Researcher: The target is a MarR-type helix-turn-helix domain protein from Thermobacillus, and the binder is a 71-residue minibinder.

Target sequence: MESDVRRIAVSLVKLQKQLNAALAQHPEMPVTLPQLMLLNLTHQHGPYRLTDLATKIEVKPSAVTVMVDRLEKRGFVRRVPDPGDRRAVLVEVTEEGRGALRKAWNLREELLGRVTARLGSEEVKLLADLLERLTGERARTGF

Starting binder: SSDLSPEDRELIRLLRDENRDARRAIREEAGDDEDEEEDEEEEAMSEEEMAPKLPELISRFVNGPALLMGV

Predicted structure:
Amino acid sequence: MESDVRRIAVSLVKLQKQLNAALAQHPEMPVTLPQLMLLNLTHQHGPYRLTDLATKIEVKPSAVTVMVDRLEKRGFVRRVPDPGDRRAVLVEVTEEGRGALRKAWNLREELLGRVTARLGSEEVKLLADLLERLTGERARTGF
Amino acid sequence: SSDLSPEDRELIRLLRDENRDARRAIREEAGDDEDEEEDEEEEAMSEEEMAPKLPELISRFVNGPALLMGV
């Protein structure tokens, strides 16, 4: 039983690694994986101050500034004044940034479909059901 | 320790590698080359030496950039 929990943990990390590698190498991928991480985090839980982003992803503020500058140059994020502190700047995702997130999500689903093609349709259904029981939620799609 | 299971050894190696790879990816994205020393120290450790650090490895994976990049 504990050995099977370890097998599950190992397999989840391996699957994430495999999907990330395939996504990063996909020719239609609109951003790098670090850029995708920053966009997704900001979209799901933002808007964020730059220092809050740096803390969340455990990197130096200077590194986050560079990453945000690059995303802003591409029109994927914008800086807006923090209404609670006019000296602070919030980062939020633009409609173009949300478009990049949707593209990356669609690519990820396509790649997951390739991985699950190793299984029969009933096995895929069972896997989905089991994962939903583990998380206590039904799977969501979209952004 | 001779008590590490094959699954434990593999999990330790995978978490170390994924955490390192995520840090390197962010470093490359930001043009920052400062973190080499930590990576070198972790690469020098055996799985037995890393085993006491497993809670820390899991915490960094769950709370850090490696997992966030997977979404």

What is the site like?

Modeller: It is mostly helical, with basic target residues Arg6, Lys14 and Lys17 and a nonpolar patch at Leu33, Pro34 and Met37. All structures and binding changes here are computed, not measured.

Researcher: Binder Asp8 forms a salt bridge with target Arg6, and binder Asn63 grazes target Lys56. Does binding get worse or better with Asp8Glu plus Asn63His?

Modeller: Most likely neither. Glu8 rests against Arg6 without the bridge, and His63 stays peripheral.

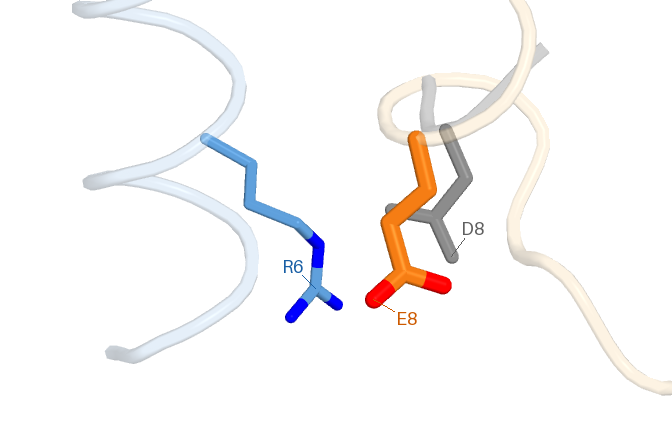
Asp8Glu beside target Arg6, with the old side chain gray, the new one orange and the target blue. Here and below, any dashes link polar atoms that lie close in one sampled model; the description keeps to bonds found in a majority of the models.

Researcher: Binder Met69 lies against target Leu33, Pro34 and Met37. What is the expected effect of Met69Asn?

Modeller: Essentially none. Asn69 keeps only Leu33, but binder Pro65 and Leu67 settle against target Met37 and Gln16 respectively, perhaps compensating.

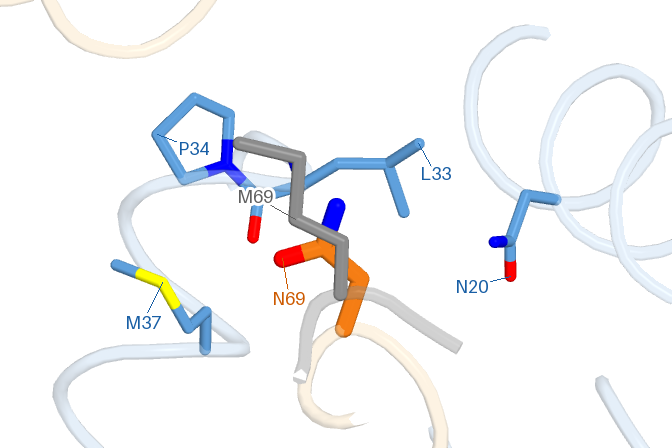
Met69Asn with target Leu33, Pro34 and Met37.

Researcher: Binder Ala30 touches target Ala63, and binder Pro65 brushes target Met37 and Ile57. How would Ala30Arg with Pro65Arg change engagement?

Modeller: It is predicted to weaken greatly. No reliable pose emerges, so contacts cannot explain it. Long cationic side chains may suit this basic site poorly, but neither can be blamed alone.

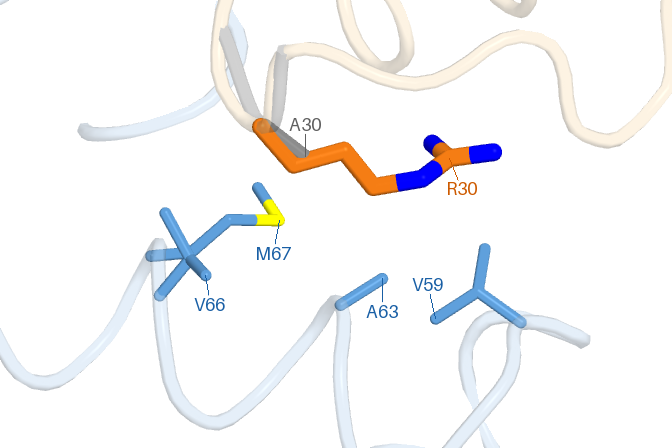
Ala30Arg with target Val59, Ala63, Val66 and Met67.

Researcher: Binder Leu14 meets target Val10 and Lys14, while binder Met69 covers the nonpolar patch. Is binding worse or better with Leu14Phe plus Met69Tyr?

Modeller: Much worse, most likely. The binder cannot be placed with confidence; possibly one or both rings are too bulky.

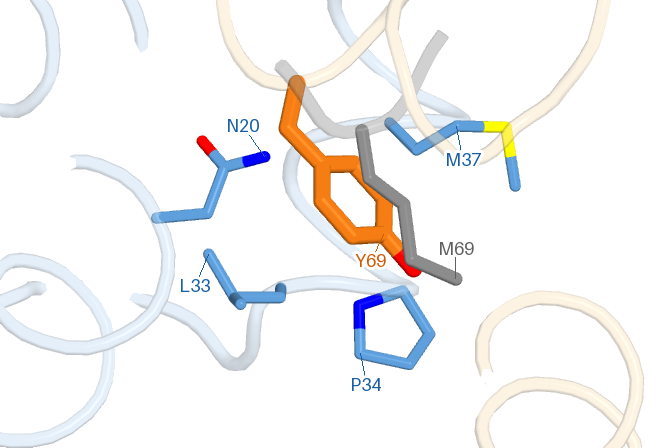
Met69Tyr with target Leu33, Pro34 and Met37.

Researcher: Binder Asp21 has no lasting target contact. What should I expect from Asp21Arg?

Modeller: Little effect is expected, although Arg21 brings positive charge near target Lys17, which loses its salt bridge to binder Glu18.

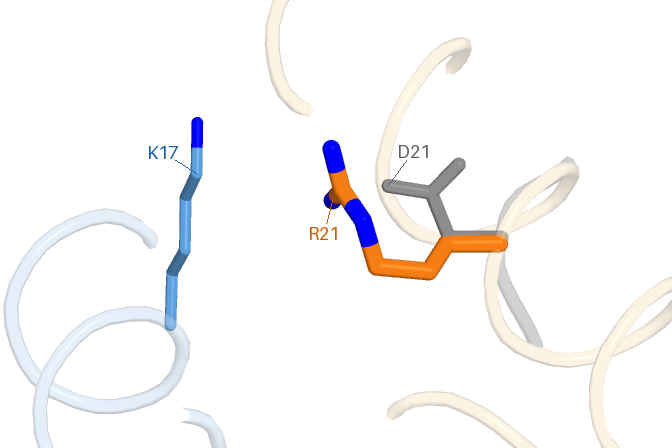
Asp21Arg beside target Lys17.

Researcher: How would Ala30Lys with Pro65Ser change engagement, replacing the alanine on target Ala63 and the proline near target Met37 and Ile57?

Modeller: Predicted engagement is about unchanged. Lys30 keeps Ala63, Ser65 meets target Gln16, and the pose shifts. Gains and losses seem to cancel: target Lys17, for example, trades binder Glu18 for Asp21. The starting sequence remains the working design.

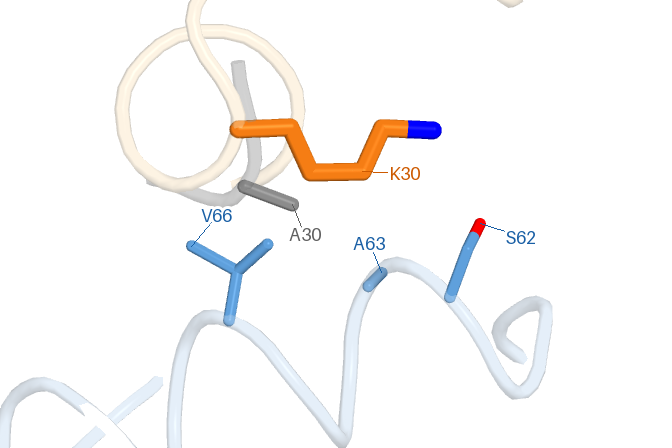
Ala30Lys with target Ser62, Ala63 and Val66.

Researcher: Does binding get worse or better when that lightly touching proline alone is replaced, as Pro65Gln?

Modeller: Better, most likely, and this becomes the working design. Gln65, in the third helix, lies against target Gln16 and hydrogen-bonds to target Asn20. Its amide plausibly reaches a partner that serine cannot. The pose also shifts: binder Leu15, Ile26 and Leu67 gain target Val13, Pro34 and Met37 respectively, while some contacts go, including Ile26's with Met37.

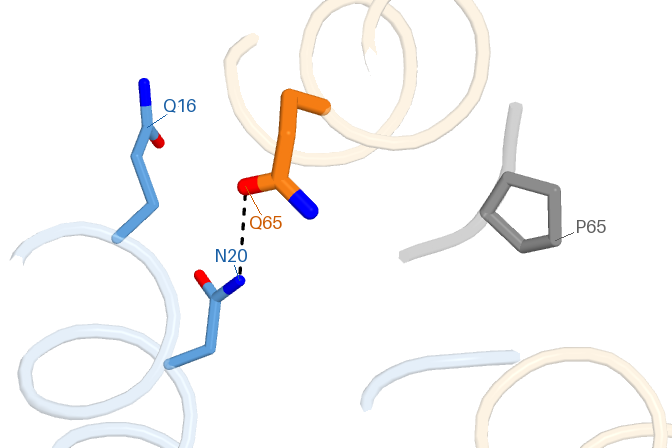
Pro65Gln with target Gln16 and Asn20, the old binder laid onto the new pose.

Researcher: Binder Gly64 skims target Met37, and binder Met69 now rests on target Arg108. What is the expected effect of Gly64Tyr with Met69Asn?

Modeller: The pair is expected to enhance binding, and both join the working design. Tyr64 leans on Met37, binder Ile26 regains that residue, and Asn69 hydrogen-bonds to Arg108. Covering the methionine and adding a polar bond may both help. Met69Asn alone is neutral in the earlier pose, which doesn't settle its share here.

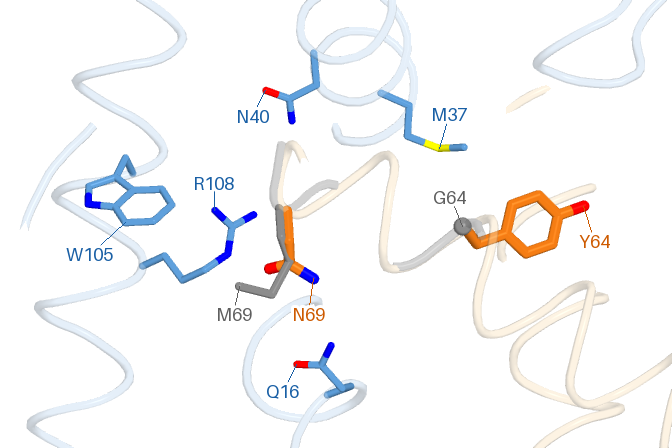
Gly64Tyr and Met69Asn with target Met37, Asn40, Trp105 and Arg108.

Researcher: Binder Glu29 hydrogen-bonds to target Thr32 and Gln35, touches target Pro34 and Met67, and has a backbone hydrogen bond with target Arg70. How would Glu29Asp change engagement?

Modeller: It leaves modelled engagement about the same. The shorter Asp29 loses Gln35 and Met67, so the remaining contacts may suffice. Glu29 stays.

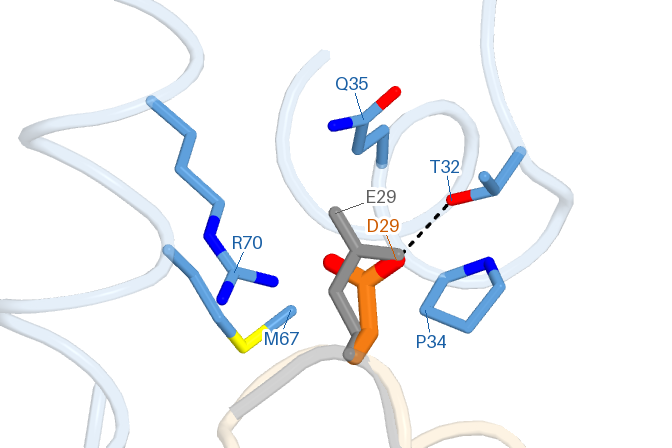
Glu29Asp with target Thr32, Pro34, Gln35, Met67 and Arg70.

Researcher: Binder Asp21 still lacks a steady partner. Is Asp21Arg worse or better in this working design?

Modeller: Most likely neither. Arg21 again sits near target Lys17, a like charge that offers no attraction.

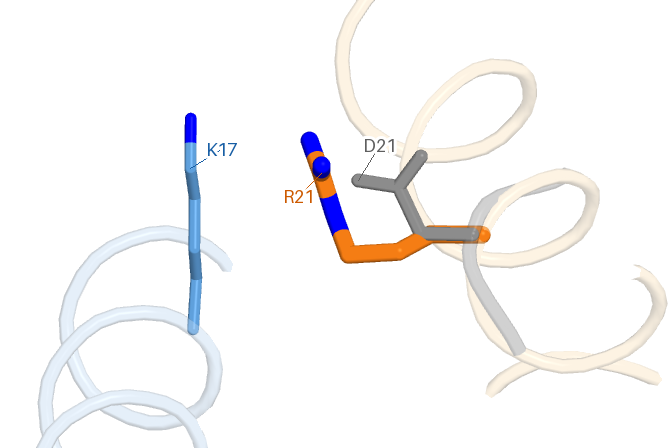
Asp21Arg near target Lys17.

Researcher: Binder Ile26 sits against target Pro34 and Met37. What is Ile26Leu expected to do?

Modeller: It should have no real effect. Leu26 keeps both and adds target Val59, suggesting that either aliphatic shape fits. Ile26 stays.

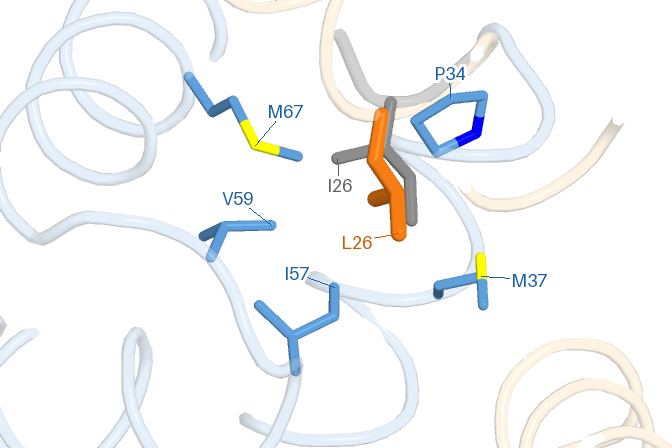
Ile26Leu with target Pro34, Met37 and Val59.

Researcher: Binder Asp8 pairs with target Arg6, and binder Glu29 bonds to target Thr32 and Gln35. How would Asp8Glu plus Glu29Asp change engagement?

Modeller: Hardly at all, by prediction. Glu8 keeps the salt bridge, and Asp29 again holds Thr32 while losing Gln35 and Met67. Both positions seem to tolerate either acid.

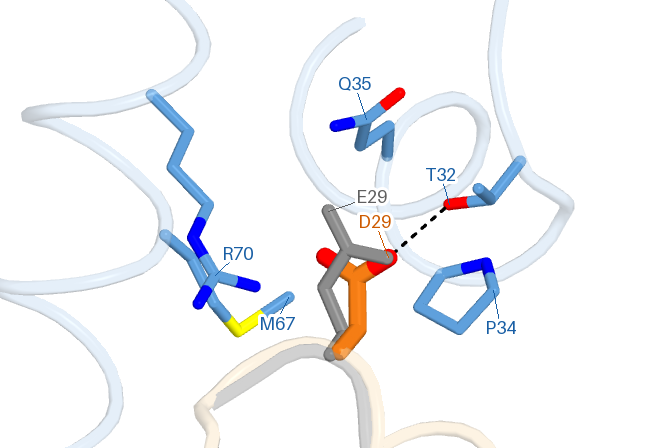
Glu29Asp among target Thr32, Pro34, Gln35, Met67 and Arg70.

Researcher: And is binding worse or better with only Asp8Glu, at that bridge to target Arg6?

Modeller: Most likely neither. Glu8 preserves the contact and the bridge, presumably because the charge is conserved.

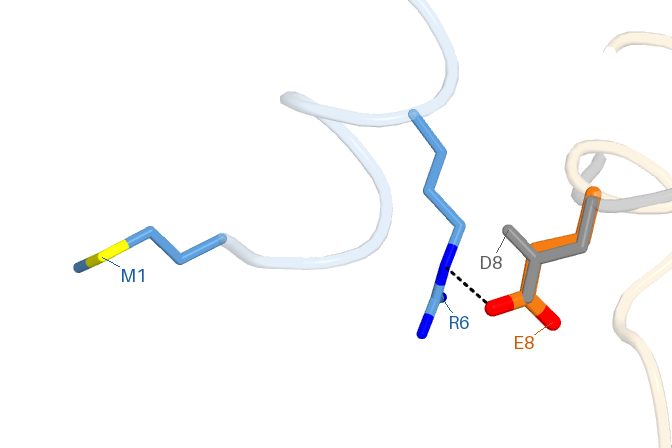
Asp8Glu with target Met1 and Arg6.

Researcher: Binder Asp32, in a loop, grazes target Ala63. Binder Leu68 nestles against target Leu33 and Met37, with backbone hydrogen bonds to target Asn40 and Arg108. What is the expected effect of Asp32Tyr with Leu68Tyr?

Modeller: This variant is expected to diminish binding. Tyr32 only brushes target Lys60 and Ala63. Tyr68 adds target Asn20 but loses the Arg108 bond, while binder Gly70 gains a backbone bond with target Arg140. The larger ring at 68 may displace the backbone, though Tyr32 could also contribute.

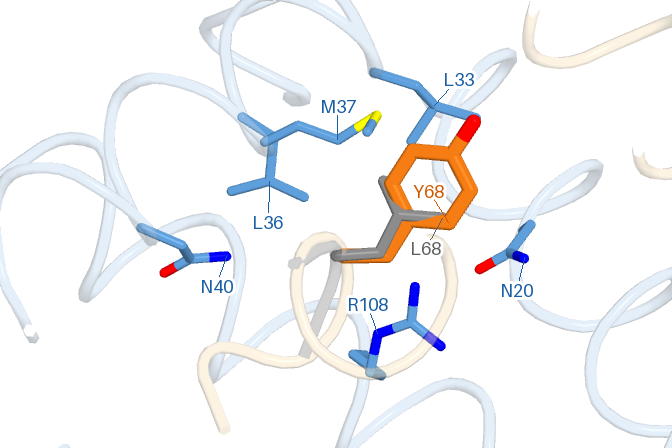
Leu68Tyr with target Asn20, Leu33, Met37, Asn40 and Arg108.

Researcher: Binder Asn63 just reaches target Lys56. How would Asn63His alone change engagement?

Modeller: It is predicted to stay level. His63 only skims target Lys56 and Glu58, probably too lightly to matter.

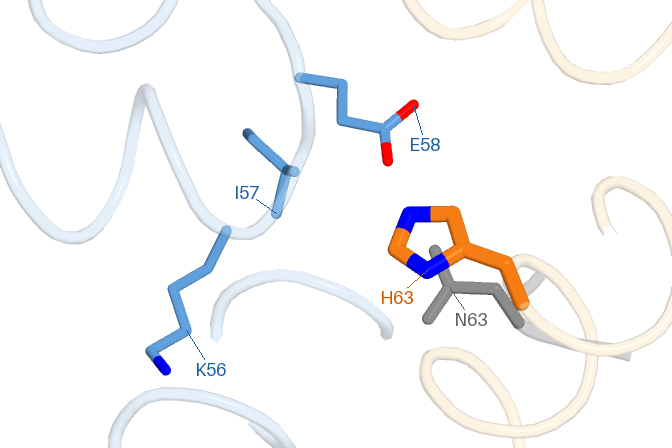
Asn63His with target Lys56, Ile57 and Glu58.

Researcher: Binder Asp8 bridges to target Arg6, and binder Ala22 has no stable contact. Worse or better with Asp8Glu plus Ala22Ile?

Modeller: Most likely neither. Ile22 reaches target Met37, and binder Ser5 and Glu18 gain hydrogen bonds to target Arg6 and Asn20 respectively. Losses may offset this: the salt bridges to target Arg6 and Lys17 go, as does binder Glu29's packing against target Thr32.

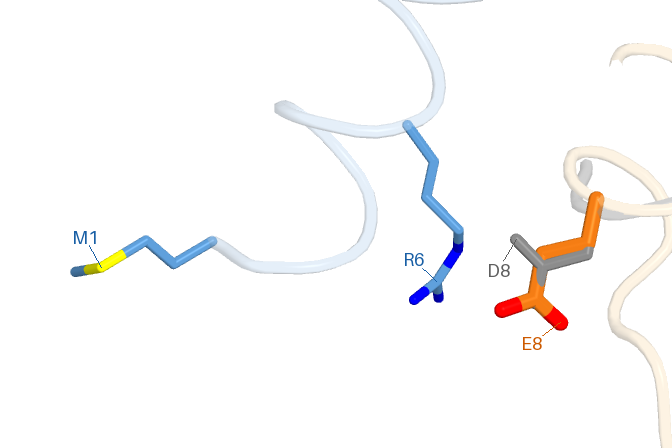
Asp8Glu near target Met1 and Arg6.

Researcher: Which design comes out best overall?

Modeller: The one carrying Gly64Tyr, Pro65Gln and Met69Asn. It is predicted to bind far better than the start, with a confidently modelled interface.

Final binder: SSDLSPEDRELIRLLRDENRDARRAIREEAGDDEDEEEDEEEEAMSEEEMAPKLPELISRFVNYQALLNGV

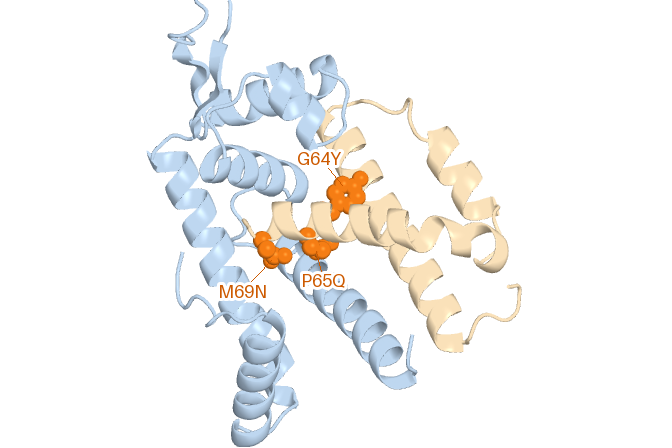
The final complex, with the target pale blue, the binder pale orange and the substituted side chains as orange spheres.

Researcher: What does this target want from a binder?

Modeller: The predictions favor acids facing its basic residues: binder Asp8, Glu10, Glu18 and Glu34 pair with target Arg6, Lys14, Lys17 and Lys60 respectively. Either acid serves at binder position 8, and at 29 beside target Thr32. Nonpolar binder Leu11, Leu14 and Phe61 cover the target helix around Val10 and Val13.

They also favor surrounding target Met37 with hydrophobic side chains, here binder Ile26, Tyr64, Leu67 and Leu68, with amides at binder positions 65 and 69 bonding to target Asn20 and Arg108. Substitutions at binder positions 21 and 63 offer little. The predictions disfavor arginines at binder positions 30 and 65, aromatics at 14 and 69, and tyrosines at 32 and 68, each judged only as a pair.